The target is a bacterial protein containing a nucleotidyltransferase domain, and the sequence used here may cover only one domain of it.

Target sequence: MATIPNKIKNIIFEFINELEKNNIPIDEIFLFGSYAKGNYTPESDIDLLIVSPIFQGDIIEDKKKIRKYILKISSYLEIIPCSRKEFQKKNPFIKEITKKGLKITPSNTTFQ

The binder is a helical miniprotein of 76 residues.

Starting sequence: MSKEKIIKLIEAIPEVPRYAKRIAREMEGSSSKDIYKSIGYVVSLLLGNDKELAKELKKIMIALVEELMKEQKKKQ

Predicted starting complex, target first:
């Protein structure tokens, strides 16, 4: 498993807390990209796939629903919003992210 | 092209290189079939049911993903 810096873990935890505080339910959340692979630099984005019932499968409109929380917590956050319907389709792109990524438990902030 | 269609395109354009990078990175080693399916998936979520715009955006994203994957192989 990749070792994730405490600073990055804290940003992710604060973002999850901000979403939950604002009544945005999180079904699933995965860390992927450089931090999940262990090849990050200080300039690396924090890539998260977030599955939520508030997302409807329009990337542009769904991202607008959470943009203010991204800007409040960290502009390094790069979110793929994923609806329940899209998550269930098991498209190869989403499958690779969930296979290679680290699942985060929102209430416990554990990485597995 | 309608005003709504133009606005949708303008909002989608910055997402194209972002998703091309993600696909190239996350799907390194995947089959061409899965890569093309993933490109089609992302374009459909960016543009909805606009077949004409989706067709052109798919061509662009395919070219970007292929070029990015070539660059990744050079760095290995």
């Amino acid at each position: 498993m990749a070792t994730i810096p405490n600073k990055i873990k804290n940003i992710i935890f604060e973002f999850i807390n901000e979403l939950e505080k604002n009544n945005i339910p999180i079904d699933e959340i995965f860390l992927f990209g450089s931090y999940a692979k262990g090849n990050y630099t200080p300039e690396s984005d924090i890539d998260l796939l977030i599955v939520s019932p508030i997302f409807q499968g329009d990337i542009i409109e769904d991202k607008k629903k959470i943009r203010k929380y991204i800007l409040k917590i960290s502009s390094y956050l790069e979110i793929i919003p994923c609806s329940r319907k899209e998550f269930q389709k098991k498209n190869p792109f989403i499958k690779e992210i969930t296979k290679k990524g680290l699942k985060i438990t929102p209430s416990n902030t554990t990485f597995q | 092209m309608s005003k709504e269609k133009i606005i949708k395109l303008i909002e989608a354009i910055p997402e194209v290189p972002r998703y091309a990078k993600r696909i190239a990175r996350e799907m390194e080693g995947s089959s061409s079939k899965d890569i093309y399916k993933s490109i089609g998936y992302v374009v459909s979520l960016l543009l909805g049911n606009d077949k004409e715009l989706a067709k052109e955006l798919k061509k662009i994203m395919i070219a970007l993903v292929e070029e990015l994957m070539k660059e990744q192989k050079k760095k290995q």

The site on the target combines nonpolar residues, including Phe32, Ile59, Ile60, Ile80, Pro92 and Phe93, with charged ones such as Asp47, Asp58, Lys63 and Glu86. The binder lays its first two helices across this surface. All structures here are computer models, and each gain or loss of binding is calculated, not measured.

Each candidate carries edits to the parent sequence, meaning the best binder so far. Edits are carried forward only when the candidate is predicted to bind more tightly.

## Candidate 1: Three interface side chains

What happens when Ile23Met, Glu26Ala and Leu45Gln are combined? The binder's Ile23 rests on target Phe93, and its Leu45 on target Gly57, Ile59 and Glu86. Its Glu26 touches target Phe32, forms a salt bridge with target Lys37, and hydrogen-bonds to target Gly33 and Lys100.

This candidate is predicted to bind much more weakly. The model cannot place it reliably on the target, so the loss cannot be traced to any one edit.

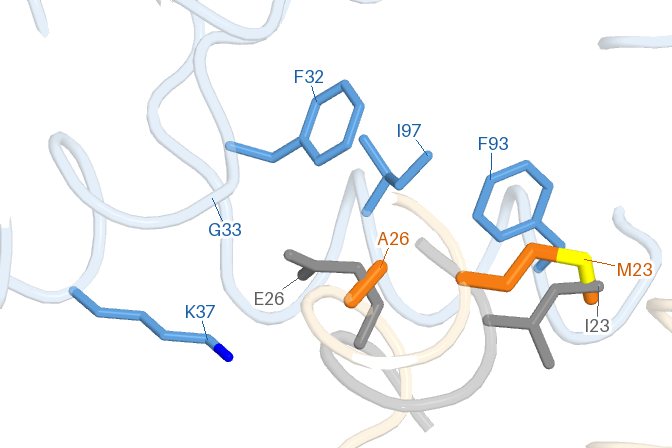
Glu26Ala and Ile23Met near target Phe32, Lys37 and Phe93, with old side chains in gray, new ones in orange and target residues in blue. These views use one predicted model apiece and draw its polar contacts as dashes; only those that persist from model to model count as bonds in the text.

## Candidate 2: Aromatic rings

How does the binder fare with Glu26Phe, Ser30Asn and Leu46Trp? Besides the salt-bridging glutamate, these replace a loop serine that grazes target Glu96 and a leucine lying against target Ile59 and Ile60.

The set is predicted to be strongly deleterious, and no trustworthy complex emerges. Two bulky rings may be hard to accommodate, although there are no contacts to confirm this.

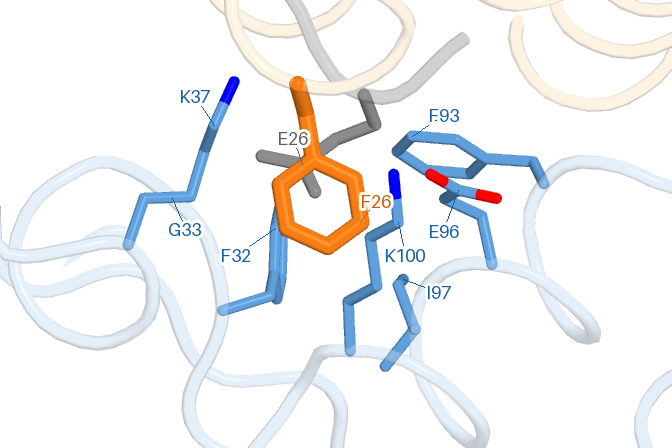
Glu26Phe among target Phe32, Lys37, Phe93 and Lys100.

## Candidate 3: Methionine and a charge reversal

What about Ile23Met with Lys37Glu? The binder's Ile23 meets target Phe93, while its own Lys37 leans on the neighboring target Pro92.

Predicted binding is much weaker, again without a dependable bound arrangement. The effects of the changed shape and the reversed charge cannot be separated.

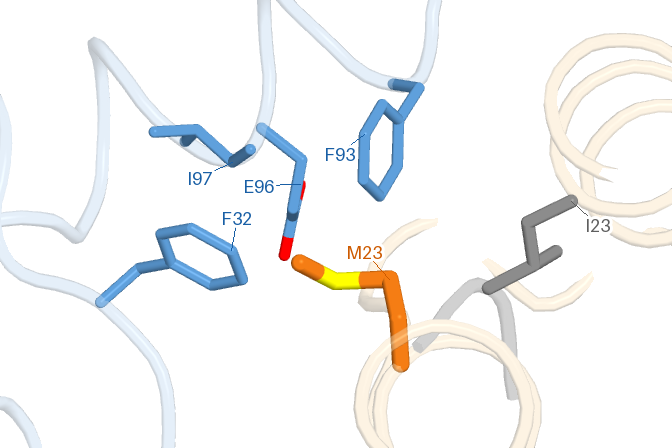
Ile23Met beside target Phe32, Phe93, Glu96 and Ile97.

## Candidate 4: Acids on the first helix

What follows from Arg22Glu and Glu26Asp? The binder's Arg22 pairs with target Glu78 and lies against target Ile80 and Phe93, and its Glu26 reaches target Lys37.

The pair is predicted to be strongly deleterious. The binder's placement is uncertain, but an acid at position 22 could plausibly be repelled by target Asp47 and Glu78.

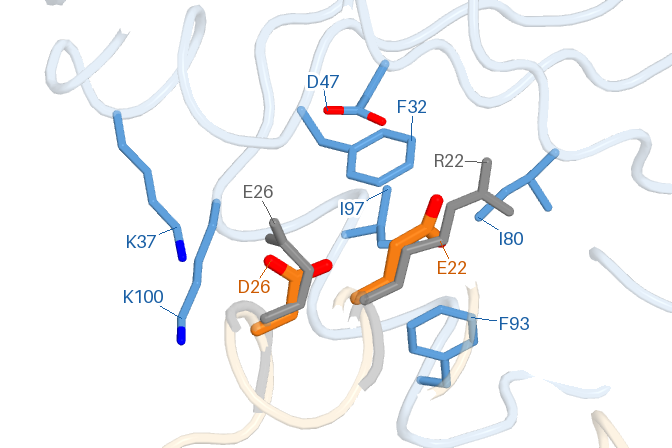
Arg22Glu and Glu26Asp, overlaid on the parent's pose, near target Lys37, Asp47, Ile80 and Phe93.

## Candidate 5: Serine and a shorter acid

How does Glu26Asp do alongside Ala12Ser? The binder's Ala12 only brushes target Ile60, whereas its Glu26 is well engaged around target Gly33 and Lys37.

This version is predicted to bind much more weakly. The new serine has no stable partner, and the aspartate, one carbon shorter than glutamate, makes only glancing contacts. Its shorter reach may contribute, though the salt bridge from binder Lys8 to target Asp58 also disappears.

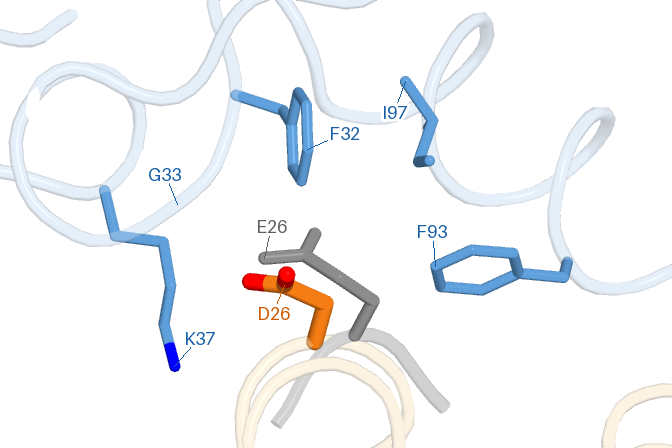
Glu26Asp next to target Phe32, Gly33 and Lys37.

## Candidate 6: Small hydroxyl side chains

What do Glu15Ser and Ser38Thr change? The binder's Glu15 forms a salt bridge with target Lys63, and its Ser38 touches target Phe93 and hydrogen-bonds to that residue's backbone.

The edits are predicted to be deleterious. Threonine keeps the old serine's interactions, but the new Ser15 merely skims target Ile60. The missing bridge is a likely cause, even though binder Arg18 gains one with target Glu78.

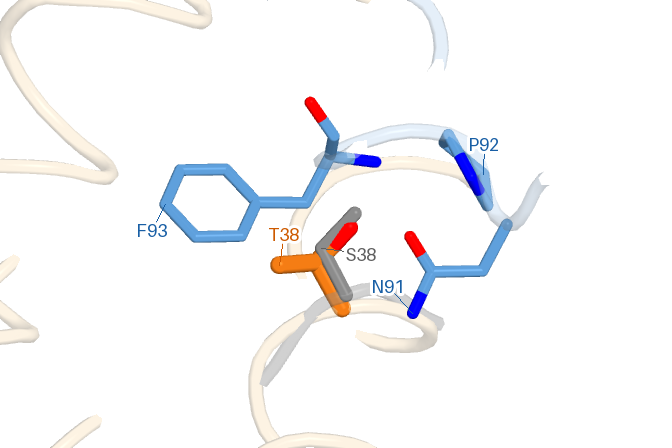
Ser38Thr beside target Asn91, Pro92 and Phe93.

## Candidate 7: Resizing along the second helix

What is the effect of Lys37Ala with Leu45Tyr? The lysine sits on target Pro92, and the leucine against target Gly57, Ile59 and Glu86.

The model predicts much weaker binding. Both replacements keep the same partners, including a backbone hydrogen bond from position 45 to target Ile59, so the contacts do not explain the drop.

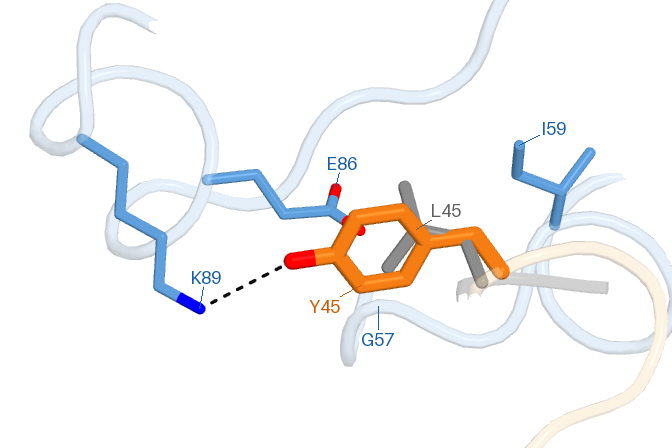
Leu45Tyr among target Gly57, Ile59, Glu86 and Lys89.

## Candidate 8: An amide and a shorter acid

What if Arg22Gln accompanies Glu26Asp? The original side chains form salt bridges with target Glu78 and Lys37, respectively.

The candidate is predicted to bind more weakly. The glutamine hydrogen-bonds to target Asp47, and the aspartate holds on to target Phe32 and Gly33. Both salt bridges are gone, however, and the new interactions probably do not make up for them.

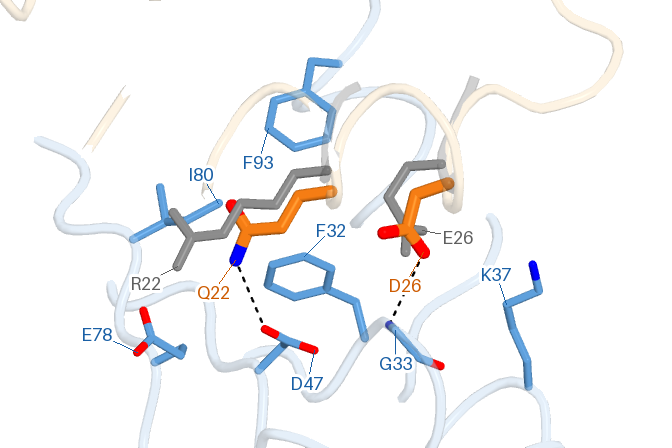
Arg22Gln and Glu26Asp with target Phe32, Lys37, Asp47 and Glu78.

## Candidate 9: A shift toward positive charge

Where do Glu11Gln and Ser30Arg lead? The binder's Glu11 touches target Ile60 and pairs with target Lys64, but also lies near the like-charged target Glu61. Its Ser30 hardly reaches target Glu96.

The combination is predicted to be neutral. The glutamine gives up both the attraction and the repulsion. The arginine bridges to target Glu96 but approaches target Lys99, and binder Glu26 loses its salt bridge. Gains and losses appear to cancel.

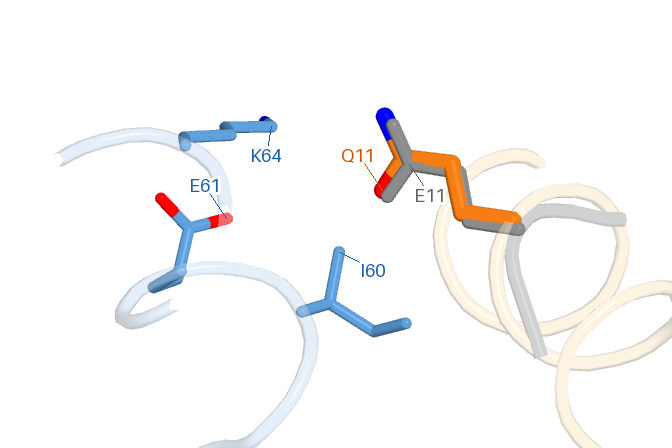
Glu11Gln near target Ile60, Glu61 and Lys64.

## Candidate 10: Edits on both contact helices

How do Lys8Arg, Tyr41Val and Leu45Gln behave together? The lysine pairs with target Asp58, the tyrosine covers target Glu86, Asn91 and Ile94, and the leucine meets target Gly57, Ile59 and Glu86.

This candidate is predicted to bind more tightly and becomes the parent sequence. The arginine keeps the salt bridge and adds contact with target Ile60, while the smaller valine touches only target Asn91. The glutamine retains the contacts with target Gly57 and Ile59 and hydrogen-bonds to target Glu86.

An amide may suit that acidic neighbor better than leucine does. Still, no edit is isolated here, and Leu45Gln is also part of candidate 1.

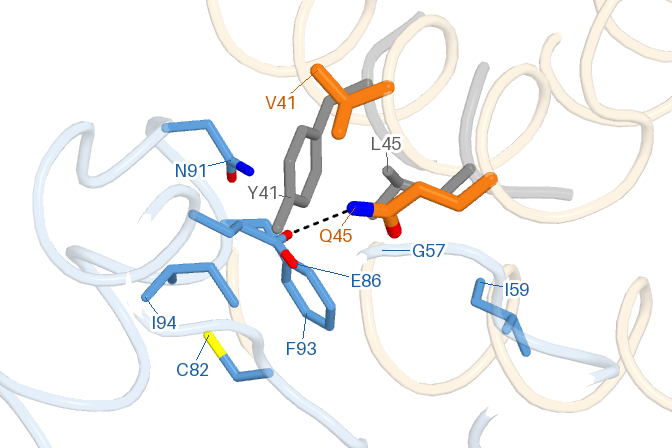
Leu45Gln and Tyr41Val among target Gly57, Ile59, Glu86 and Asn91.

## Candidate 11: Alanine and isoleucine

What do Lys37Ala and Val42Ile do to the new parent sequence? The lysine rests on target Pro92, and the valine is only just in contact with target Ile59.

Predicted binding stays about the same. The alanine lets go of the proline while the isoleucine reaches target Phe93, perhaps an even trade. This tolerance of Lys37Ala casts suspicion on the tyrosine in candidate 7.

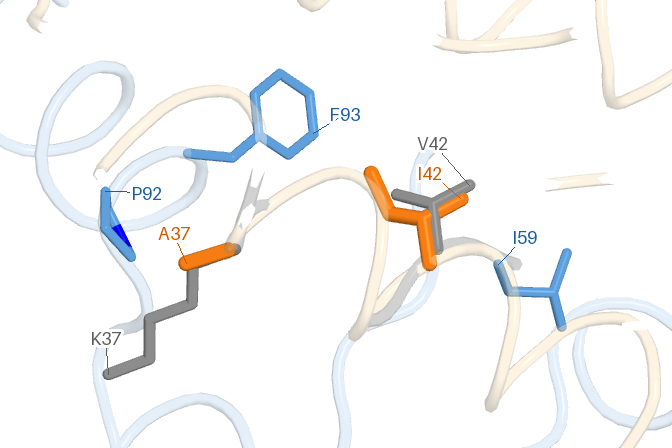
Val42Ile and Lys37Ala near target Ile59, Pro92 and Phe93.

## Candidate 12: Methionine and lysine

What comes of pairing Ile23Met with Tyr36Lys? The isoleucine contacts target Phe93, and the tyrosine has no lasting contact with the target.

The pair is predicted to be beneficial, and both edits join the parent sequence. The methionine stays on target Phe93, and the new lysine finds no steady partner. Nearby, binder Lys21 and Arg22 gain salt bridges to target Asp45, with the arginine giving up its bridge to target Glu78.

That rearrangement may explain the gain, but neither edit can claim it alone. Ile23Met also appears in candidates 1 and 3, so its context seems to matter.

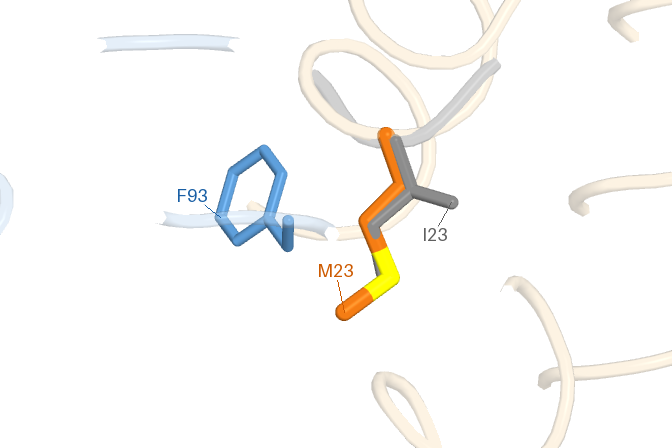
Ile23Met against target Phe93.

## Candidate 13: A loop and the third helix

What is the result of Asn49Thr and Ile62Leu? Neither original residue is in steady contact with the target.

These edits are predicted to be strongly deleterious. The replacements also stay off the target, yet binder Arg8 and Glu11 lose contact with target Ile60, and the bridge to target Lys64 breaks. An indirect shift in how the helices sit is one possible explanation.

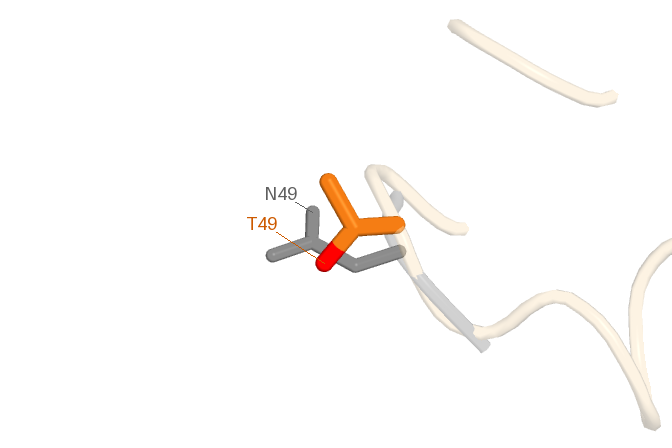
Asn49Thr, with no target residue close enough to be drawn.

## Candidate 14: Rearranging charges

How does the interface respond to Arg25Glu, Glu26Ala and Lys37Glu? The binder's Arg25 pairs with target Asp47 but lies near the positive target Lys37, the partner of binder Glu26. The binder's own Lys37 touches target Pro92.

The set is predicted to be neutral. Both salt bridges vanish, and the new Glu25 sits near target Asp47, a like charge. The alanine keeps contact with target Phe93 and a backbone hydrogen bond to target Lys100, to which binder Glu28 now also bonds. The new Glu37 stays on the proline. These contacts do not fully explain the tolerance.

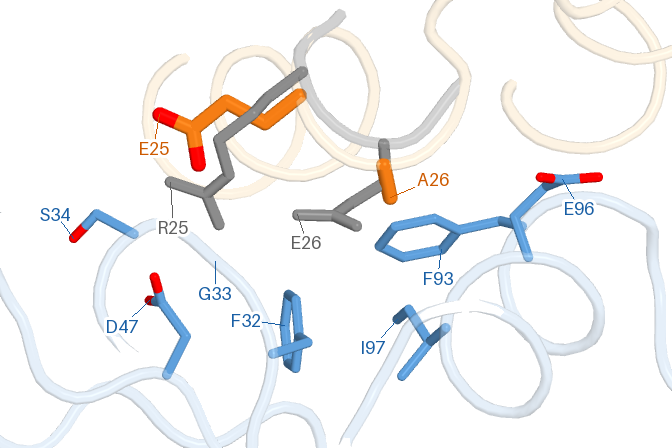
Glu26Ala and Arg25Glu near target Phe32, Gly33, Asp47 and Phe93.

## Candidate 15: Lysine and tyrosine

What happens with Glu28Lys and Gln45Tyr? The loop glutamate grazes target Lys100, while the glutamine hydrogen-bonds to target Glu86 and, through its backbone, to target Ile59.

The candidate is predicted to bind much more weakly. The lysine remains peripheral, and the tyrosine lies against target Ile59 and Glu86 with neither hydrogen bond. Together with candidate 7, this suggests that a large ring fits poorly at position 45.

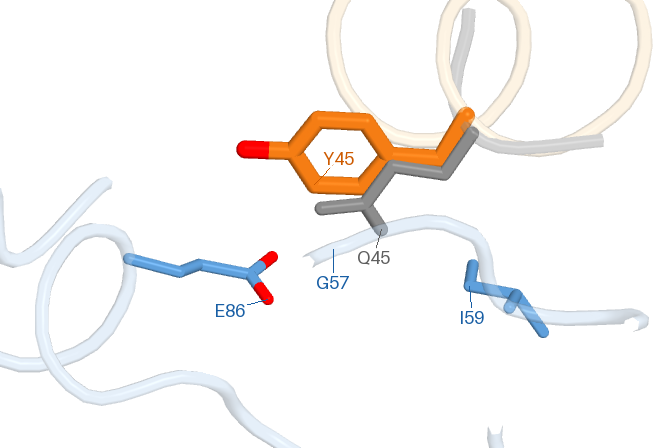
Gln45Tyr beside target Gly57, Ile59 and Glu86.

## Candidate 16: Two reversions

What if Arg8Lys and Gln45Leu restore two starting residues? The arginine engages target Asp58 and Ile60, and the glutamine's amide bonds to target Glu86.

Reverting is predicted to be deleterious. The lysine keeps the salt bridge but loses target Ile60, and the leucine touches target Glu86 without a hydrogen bond. This supports a contribution from binder Arg8, Gln45 or both.

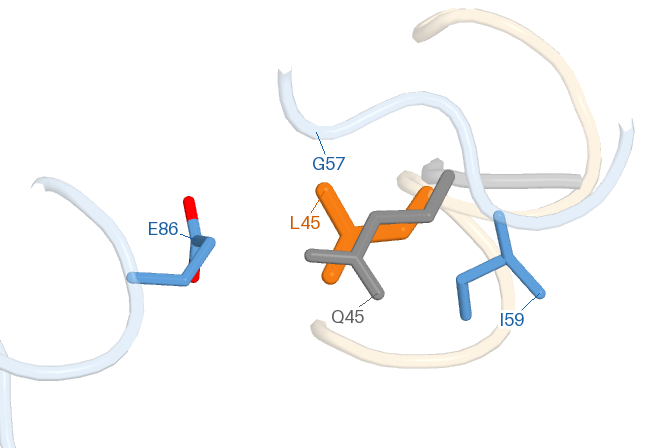
Gln45Leu beside target Gly57, Ile59 and Glu86.

## Candidate 17: One edit in each helix

How do Leu9Met, Lys37Glu and Glu56Lys fare? Of the original residues, only the lysine has a steady partner, target Pro92.

Binding is predicted to be much weaker. Contacts at the edited positions are unchanged, but binder Arg8, Glu11 and Glu15 lose interactions with target Ile60, Lys64 and Ile59, respectively. Since candidate 14 tolerates Lys37Glu, an indirect effect of the other edits is plausible.

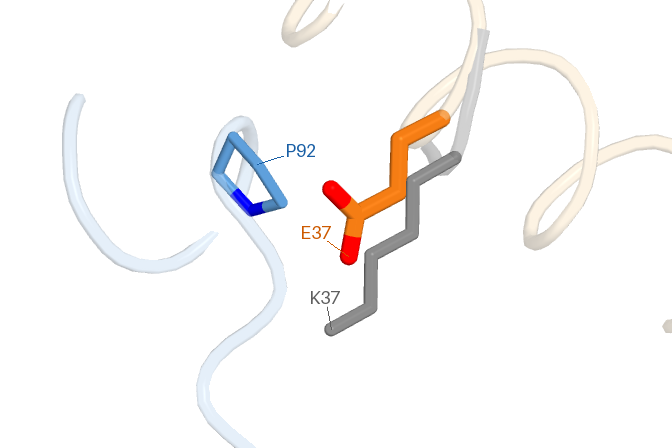
Lys37Glu next to target Pro92.

## Candidate 18: Glutamine and leucine

What about Glu26Gln with Ile62Leu? The glutamate touches target Phe32 and Phe93 and bridges to target Lys37, while the isoleucine has no regular target contact.

The edits are predicted to be neutral. The glutamine loses the salt bridge and the hydrogen bond to target Gly33, but keeps both aromatic contacts and adds target Ile97, which may compensate. The leucine stays off the target, and its tolerance here makes Asn49Thr the likelier problem in candidate 13.

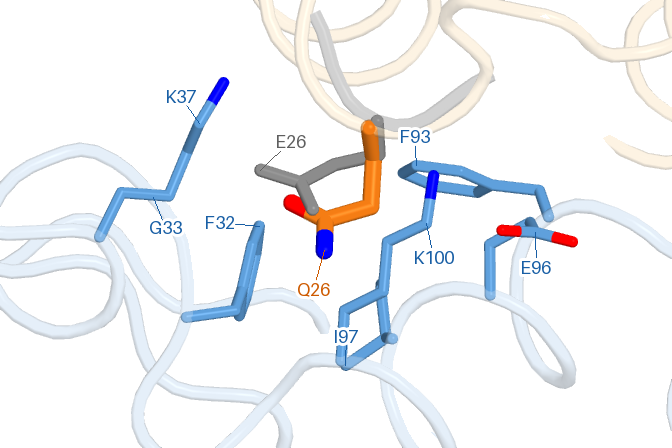
Glu26Gln among target Phe32, Lys37, Phe93 and Ile97.

## Candidate 19: Aspartate, tryptophan and leucine

What do Met23Asp, Glu28Trp and Lys37Leu bring? The methionine lies on target Phe93, the glutamate brushes target Lys100, and the lysine meets target Pro92.

The combination is predicted to be strongly deleterious, and the model finds no convincing complex. Placing a charged aspartate against a nonpolar ring is a likely cost, although the other edits may contribute.

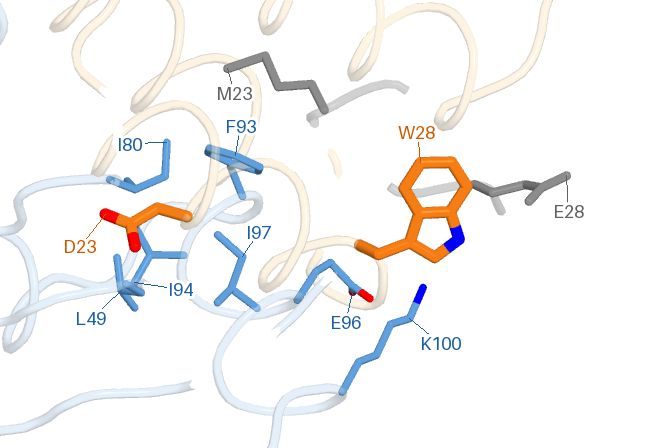
Met23Asp and Glu28Trp, overlaid on the parent's pose, near target Phe93, Ile97 and Lys100.

## What this target wants from a binder

The best design overall is candidate 12, which is predicted to bind more tightly than the start. It carries Lys8Arg, Ile23Met, Tyr36Lys, Tyr41Val and Leu45Gln.

Final sequence: MSKEKIIRLIEAIPEVPRYAKRMAREMEGSSSKDIKKSIGVVVSQLLGNDKELAKELKKIMIALVEELMKEQKKKQ

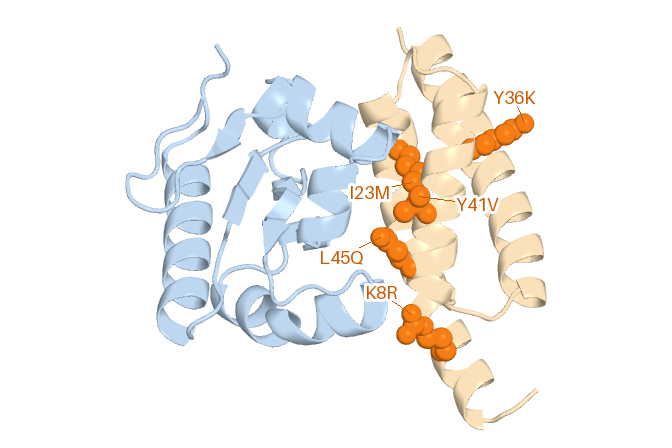
The whole final complex, with the target in pale blue, the binder in pale orange and side chains that differ from the start as orange spheres.

The predictions favor covering two nonpolar patches. Binder Tyr19, Met23, Met27 and Ser38 gather around target Phe93, with the serine also bonding to its backbone, while binder Leu46 covers target Ile59 and Ile60. Beside that second patch, the favored pairing is arginine at position 8, which combines a salt bridge with packing, and glutamine at 45, which offers target Glu86 a hydrogen bond.

Along the first helix, the models favor complementary charges. Binder Glu11 and Glu15 face target Lys64 and Lys63, and binder Lys21 and Arg22 face the acidic region around target Asp45. Not every salt bridge appears essential, since binder positions 11, 25 and 26 each lose theirs in a candidate predicted to be neutral.

The predictions argue against tyrosine at binder position 45, aspartate at 23 or 26, large rings at 26 and 46 together, and removing the charge at 15 or 22. They also call for care away from the interface, particularly at binder Asn49. Because every candidate combines edits, each of these preferences remains an inference.